Interviewer: The starting design is an antibody Fv against a MarR family transcriptional regulator from Comamonadaceae.

The target: MTTHHSQAYLKFLNLVKAIRDLPTFPMLDAVEQSLLESFAAVWHTGKQITVLEAMHMSKEISPSTVHRRLKTLRAKGMITLVNDSVDSRTKYVMPTTLANQCFDQLGQCMDAARQA

The antibody: VH: DVQLQESGPSLVKPSQTLSLTCSVTGDLVSDDGWSWIRKFPGNRLEYMGFVRASGTTGYNPSLKSRISITRDTSKNQYYLDLNSVTTEDTATYYCANAFSEYWGQGTLVTVSA VL: DIVLTQSPATLSVTPGNSVSLSCRASQSVSLNLHWYQQKSHESPRLLIKYAIIRESGIPSRFSGSGSGTDFTLSINSVETEDFGMYFCQQLRKSPLTFGGGTKLEIK

Computed backbone of the complex, before any changes:
């Protein structure tokens, strides 16, 4: 049974797929996408994420896998690493302009999906 | 506030290379994707190609042997090189970001002897 | 290449009336279709993205609909600043392609 809420969710998924399918946008694998979502949830709270914290954020993804995907996300232009001002061995994971534009596009997809 | 500005020659002779620069402010060239689009006389638009934030490119097959899109992250600029131009390459050239939200104002390039 | 056919080529309208502009794709582009406005001596302006999402700052009289192969840009109560060229663009497959445009002009 398809309800108004489920129809809105399914419409949202189709819109998200349109963003992910853009040839000009980086192709992200499932792990990369999952990590970005986890980072975005923390960034929304205003908190910073160190590389070490990122490596241990998921119960499902090993730290070594996260470390490799931080490198690919950085190479794809979704994140940057910023050194701590006091401890140069501490690096923070920060979103790029491209990542923030993507988050804004996804928010607009939610608004559009709710419009019947 | 991202701003893009095209610059380069307005007149190019046939068989030469057309070289254009897009200067970017409000964003880092390394942190976004970038494209070149042109508009021919008669209002036909052509998507020429793009460079992703990774540095990988995608080119319109109609141009693939003649086109190169490159970046200089230290100058925060990206470039179009189109070699072996003919009068059919006369157009207004635009730079734009990956989501096509921001466009330069365009620069007319005329190819003539 | 995916061909986008826009119709009509020219549309004359009295300000205050509503219009619909058509874009038809030669194969499915799903929701990967954008609409642009271009006035004389200006850059293209993104109006509608992903077939249905109005870009920030675009007046609510503009709306988009459709998916797959048939798409419509609707302008309710056309205003004098709306005259100009309108282009659709597909973003499903490389090379990215534009339609031939519809000229919206005062009747």
């Amino acid at each position: 049974m398809t309800t108004h809420h489920s129809q809105a969710y399914l419409k949202f998924l189709n819109l998200v797929k349109a963003i992910r399918d853009l040839p000009t946008f980086p192709m992200l694998d499932a792990v990369e996408q999952s990590l970005l979502e986890s980072f975005a949830a923390v960034w929304h709270t205003g908190k910073q994420i160190t590389v070490l914290e990122a490596m241990h954020m998921s119960k499902e993804i090993s730290p070594s896998t996260v470390h490799r995907r931080l490198k690919t996300l950085r190479a794809k232009g979704m994140i940057t690493l910023v050194n701590d001002s006091v401890d140069s061995r501490t690096k923070y994971v920060m979103p790029t302009t491209l990542a923030n534009q993507c988050f804004d596009q996804l928010g607009q997809c939610m608004d559009a999906a709710r419009q019947a | 506030d991202v701003q893009l500005q095209e610059s380069g020659p307005s007149l190019v002779k046939p068989s030469q290379t057309l070289s254009l620069t897009c200067s970017v402010t409000g964003d880092l060239v390394s942190d976004d994707g970038w494209s070149w689009i042109r508009k021919f006389p008669g209002n036909r638009l052509e998507y020429m190609g793009f460079v992703r934030a990774s540095g990988t490119t995608g080119y319109n097959p109609s141009l693939k042997s003649r086109i190169s899109i490159t970046r200089d992250t230290s100058k925060n600029q990206y470039y179009l090189d189109l070699n072996s131009v003919t009068t059919e390459d006369t157009a207004t050239y635009y730079c734009a970001n990956a989501f096509s939200e921001y466009w330069g104002q365009g620069t007319l390039v005329t190819v003539s002897a | 290449d995916i061909v986008l056919t826009q119709s009509p080529a020219t549309l004359s309208v009295t300000p205050g009336n509503s219009v619909s502009l058509s874009c038809r794709a030669s194969q499915s582009v799903s929701l990967n279709l954008h609409w642009y406005q271009q006035k004389s001596h200006e850059s293209p302006r993104l109006l509608i993205k992903y077939a249905i999402i109005r870009e920030s700052g675009i007046p609510s009289r503009f709306s988009g609909s459709g998916s797959g192969t048939d798409f419509t840009l609707s302008i309710n109560s056309v205003e004098t600043e709306d005259f100009g060229m309108y282009f659709c663009q597909q973003l499903r497959k490389s090379p990215l392609t534009f339609g031939g445009g519809t000229k919206l002009e005062i009747k």

How does it sit?

Designer: The light chain covers the target's helical residues around L15, A18 and Q108. The heavy chain meets the target loop at P23 and T24, and the stretch from T96 to Q105. Numbering is sequential along each chain. All structures and binding changes here come from computational predictions, not measurements.

Interviewer: What happens with heavy D32→H / light E55→T?

Designer: The pair is expected to reduce affinity. In CDR-H1, histidine keeps the hydrogen bond to target Q101 and adds packing there and on T97, but neighbouring heavy D31 loses target T96 and its backbone bond to L98. The ring may displace the loop. Light T55 gives up a faint contact with target Q108.

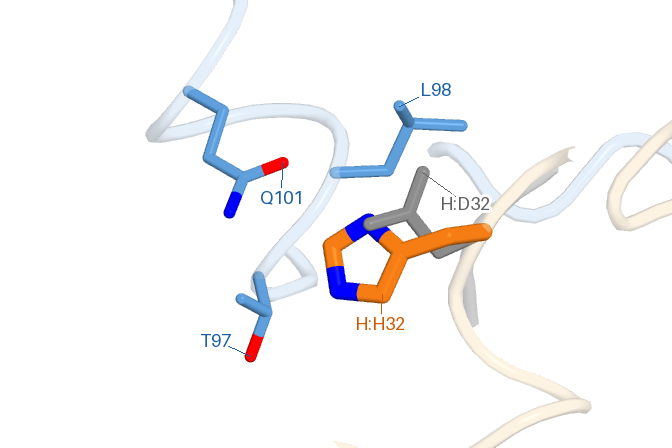
Heavy D32→H, with the old side chain gray, the new one orange, and target T97, L98 and Q101 blue. Dashes in these pictures mark polar contacts in a single prediction; the text goes by what most predictions agree on, which may be fewer bonds.

Interviewer: And heavy D32→P / light S94→L?

Designer: This design comes out behind in the prediction. Proline rests against target L98 but cannot bond to Q101, and heavy D31 loses the same contacts, suggesting a disturbed loop. Light 94 only grazes target P23 either way.

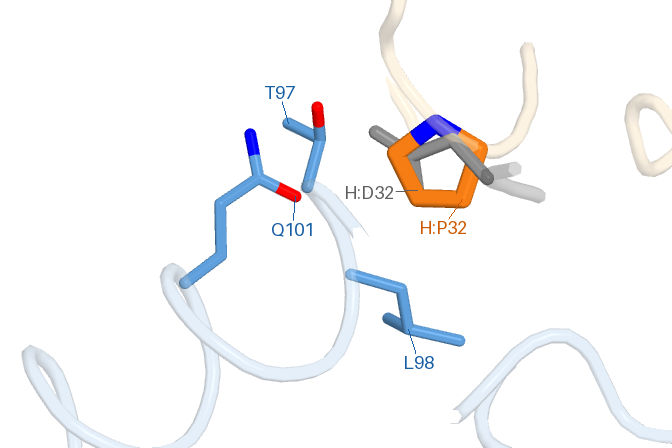
Heavy D32→P beside target T97, L98 and Q101.

Interviewer: What about heavy D27→R / heavy S54→N?

Designer: Predicted binding is about unchanged, so the start remains the incumbent. Arginine gives up the bond to target T97, and heavy-chain bonds to target Q101 and Q105 disappear. New packing, including heavy N54 against target K76, may compensate.

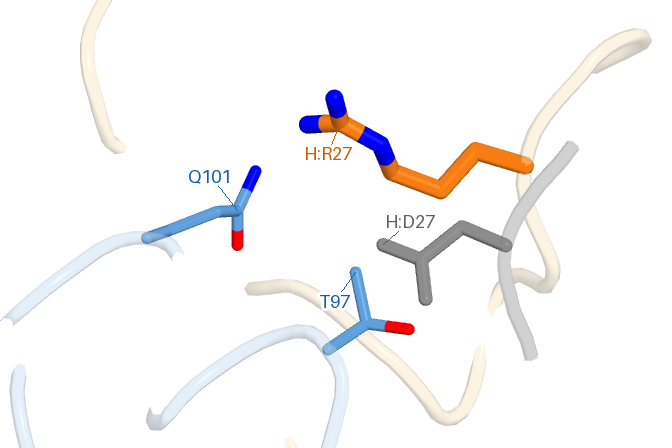
Heavy D27→R with target T97 and Q101.

Interviewer: Heavy S54→Y on its own?

Designer: The modelled interaction gets much weaker. This CDR-H2 serine just brushes target A75 and K76, whereas tyrosine lies against P26 and K76. The added contact doesn't explain the loss.

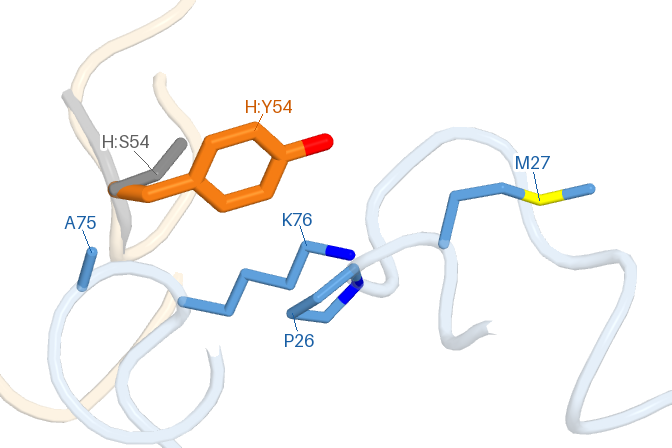
Heavy S54→Y near target P26, M27, A75 and K76.

Interviewer: How does heavy A98→G / light Y50→D fare?

Designer: It is predicted to impair binding severely. Light Y50, in CDR-L2, covers target A18, I19 and L22 and bonds to Q105; aspartate retains only A18. Putting a charge by that hydrophobic patch probably outweighs heavy G98's new backbone bond to target T24, though neither swap is isolated.

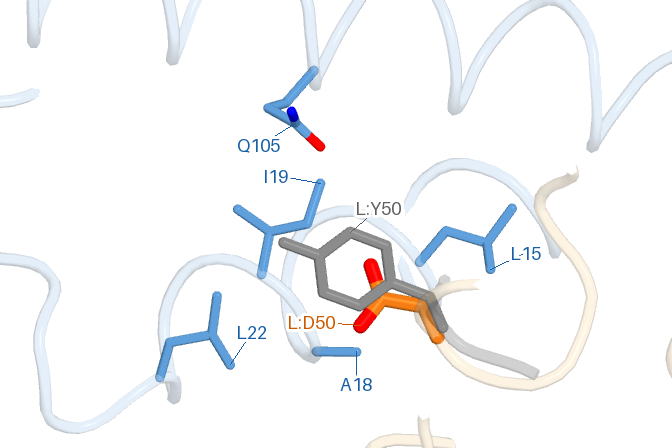
Light Y50→D among target L15, A18, I19, L22 and Q105.

Interviewer: And heavy R52→Y / light L91→A?

Designer: Together they are expected to enhance affinity, and this becomes the incumbent. Heavy Y52 keeps arginine's bond to the target P23 backbone and its contact with T24, while also reaching P26. Light A91, in CDR-L3, largely withdraws from target L22. Elsewhere, heavy S54 gains a backbone bond to target A75, and heavy D32 trades target Q101 for L98. Aromatic rings suit proline surfaces, but neither swap can take sole credit.

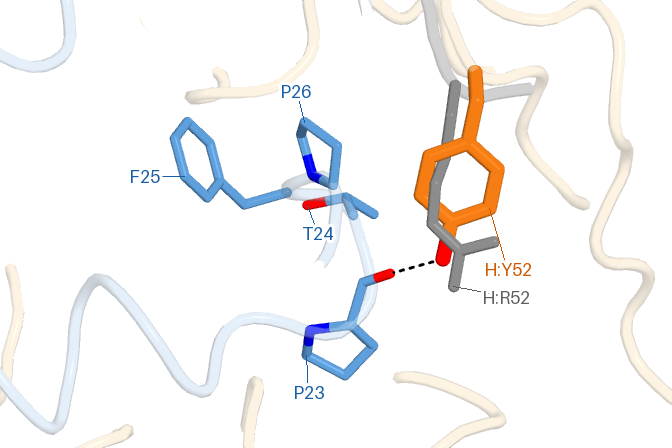
Heavy R52→Y against target P23, T24, F25 and P26.

Interviewer: What does light I53→V do?

Designer: It is predicted to improve binding and is carried forward. The smaller CDR-L2 side chain still meets target L15, Q108, C109 and A112. Light I52 now reaches target K11, while light Y50 loses packing against target Q105. Perhaps valine lets the loop settle more comfortably.

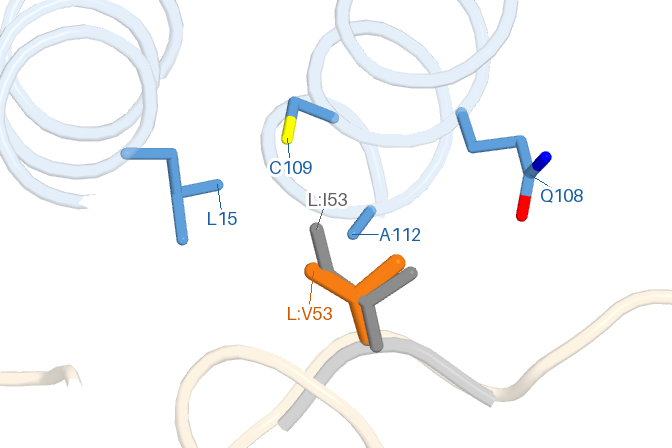
Light I53→V with target L15, Q108, C109 and A112.

Interviewer: Heavy Y52→I / light K49→L?

Designer: That is expected to hurt badly. No reliable placement emerges, so the new contacts are unknown. Neither replacement side chain can make the old hydrogen bonds, from heavy Y52 to target P23 and from the light framework's K49 to target Q108, which may matter.

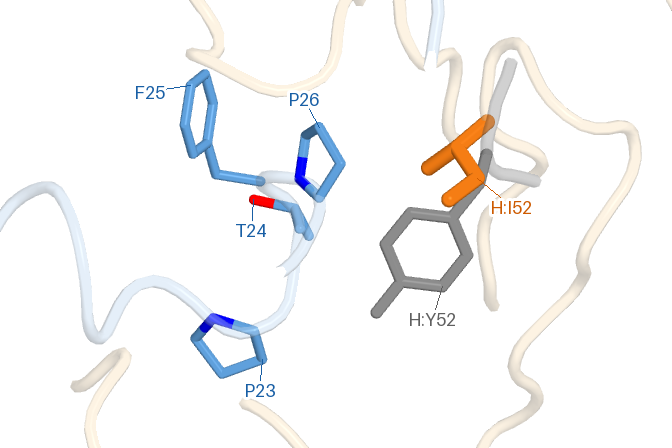
Heavy Y52→I, overlaid on the incumbent's pose, with target P23 through P26.

Interviewer: What about heavy Y52→L / light E55→D?

Designer: It comes out level in the prediction, and the incumbent stays. Leucine keeps target T24 but loses P26 and the P23 bond, while heavy F50 regains target P23. Light 55 still skims target Q108. So tyrosine's hydrogen bond appears dispensable.

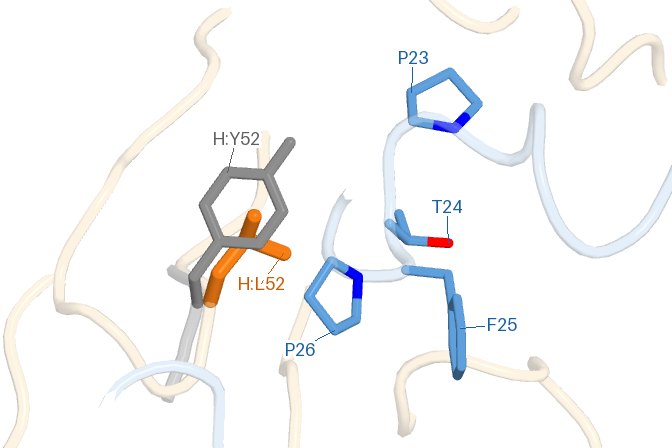
Heavy Y52→L beside target P23 through P26.

Interviewer: And heavy E101→T / light A91→L?

Designer: Expected affinity hardly moves, and neither swap is kept. In CDR-H3, threonine removes a like charge near target D104 but sacrifices the bond to Q105, effects that may cancel. Light L91 restores packing against target L22.

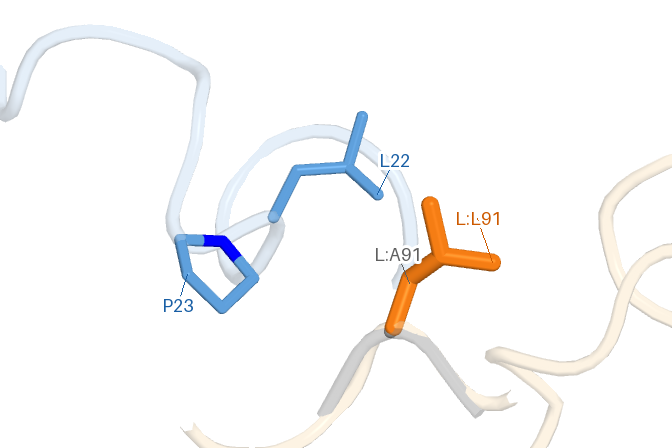
Light A91→L with target L22 and P23.

Interviewer: How about light L31→R?

Designer: It falls far behind in the prediction, with no dependable pose. The CDR-L1 leucine lies against target N14 and L15, and a long, charged side chain probably suits that helix face poorly.

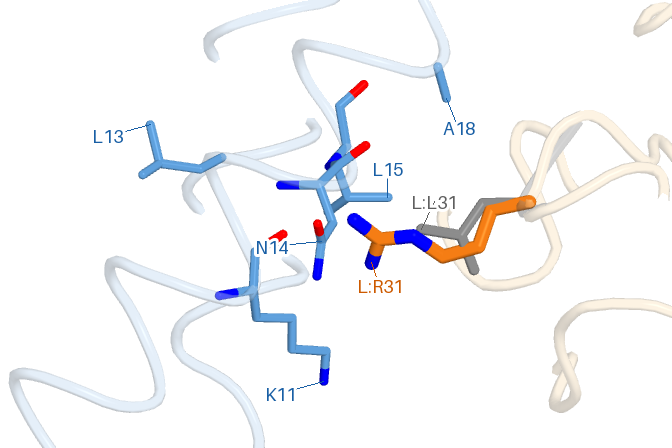
Light L31→R, overlaid on the incumbent's pose, near target K11, L13, N14, L15 and A18.

Interviewer: Heavy F50→T / heavy E101→H?

Designer: These are expected to reduce affinity sharply. The swaps remove heavy F50's ring from target T24 and the glutamate that bonds to target Q105. The resulting pose is uncertain. Since the design with heavy T101 holds level, losing the ring is a suspect, although histidine could bring its own problem.

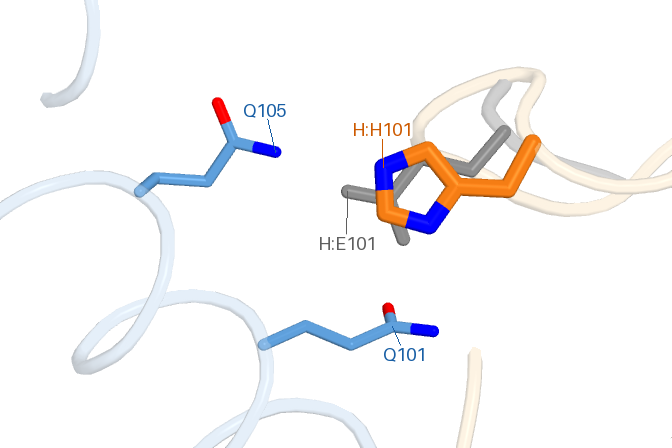
Heavy E101→H with target Q101 and Q105.

Interviewer: What of heavy D32→V / light N32→H?

Designer: The modelled interaction becomes far weaker, and no trustworthy arrangement appears. In the incumbent, heavy D32 touches target L98, and light N32 nestles against target A18, bonding to its backbone. Histidine may not fit that close geometry, but valine could also contribute.

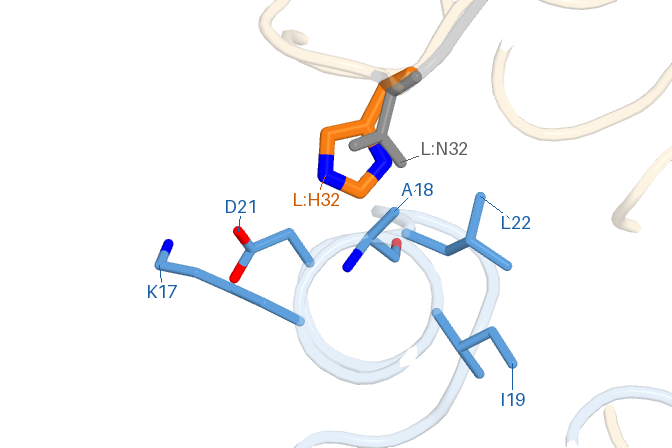
Light N32→H, overlaid on the incumbent's pose, with target K17, A18, I19, D21 and L22.

Interviewer: And light V53→N?

Designer: It is predicted to impair binding greatly. The antibody adopts another pose, with asparagine against target V82 instead of L15, Q108, C109 and A112. That mostly nonpolar patch accepts isoleucine and valine, so burying an amide there is probably costly.

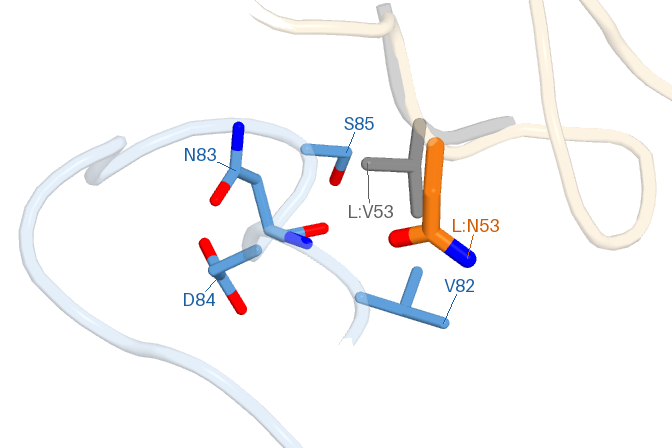
Light V53→N, with the incumbent overlaid on the variant's pose, near target V82, N83, D84 and S85.

Interviewer: What about heavy D31→E / heavy D32→N?

Designer: This pair is expected to help, and both swaps join the incumbent. The longer glutamate keeps target T96 and reaches T80 with a hydrogen bond. Asparagine keeps target L98 and recovers the bond to Q101. Either added bond could contribute.

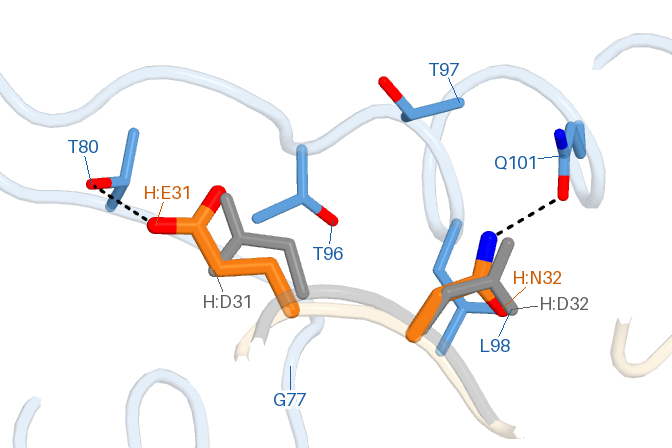
Heavy D31→E / heavy D32→N with target G77, T80, T96, T97, L98 and Q101.

Interviewer: And light A91→Y?

Designer: It comes out behind in the prediction, so alanine stays. Tyrosine presses against target L22, which alanine only brushes. Leucine also makes that contact in a design that holds level, so the ring may be too bulky.

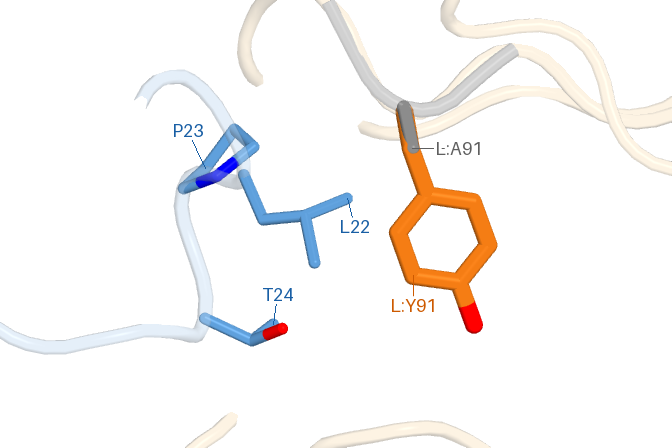
Light A91→Y beside target L22, P23 and T24.

Interviewer: Where does that leave the antibody?

Designer: The best design carries heavy D31→E / D32→N / R52→Y and light I53→V / L91→A. It is predicted to bind far better than the start, with a confidently modelled interface.

Its sequence: VH: DVQLQESGPSLVKPSQTLSLTCSVTGDLVSENGWSWIRKFPGNRLEYMGFVYASGTTGYNPSLKSRISITRDTSKNQYYLDLNSVTTEDTATYYCANAFSEYWGQGTLVTVSA VL: DIVLTQSPATLSVTPGNSVSLSCRASQSVSLNLHWYQQKSHESPRLLIKYAIVRESGIPSRFSGSGSGTDFTLSINSVETEDFGMYFCQQARKSPLTFGGGTKLEIK

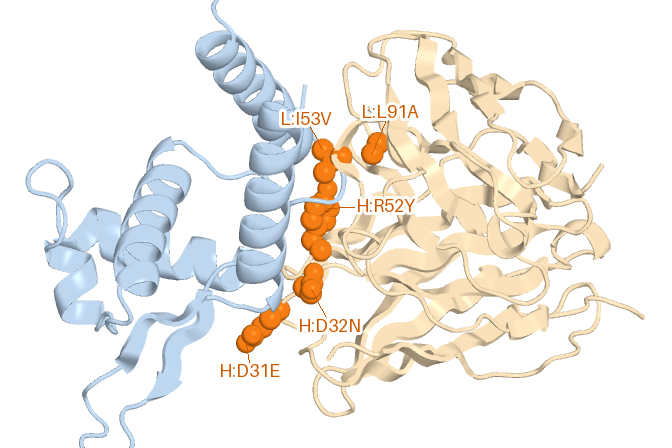
The whole complex, with the target pale blue, the antibody pale orange, and side chains that differ from the start as orange spheres.

Interviewer: What does this target want from a binder?

Designer: On the light chain, the predictions favor nonpolar cover for the target's helices: leucine at 31, tyrosine at 50, and valine over isoleucine at 53. Light N32 and K49 supply hydrogen bonds, while light 91 accommodates alanine or leucine.

On the heavy chain, they favor E31 with N32, bonding to target T80 and Q101, and F50 with tyrosine or possibly leucine at 52 along the target's P23 loop. Heavy F99 sits between that loop and the Q101 helix, though no swap tests it.

They disfavor charge at light 31 and probably light 50, an amide at light 53, and tyrosine at heavy 54 or light 91. Histidine, proline and valine at heavy 32 also warrant caution, although each appears only alongside another swap.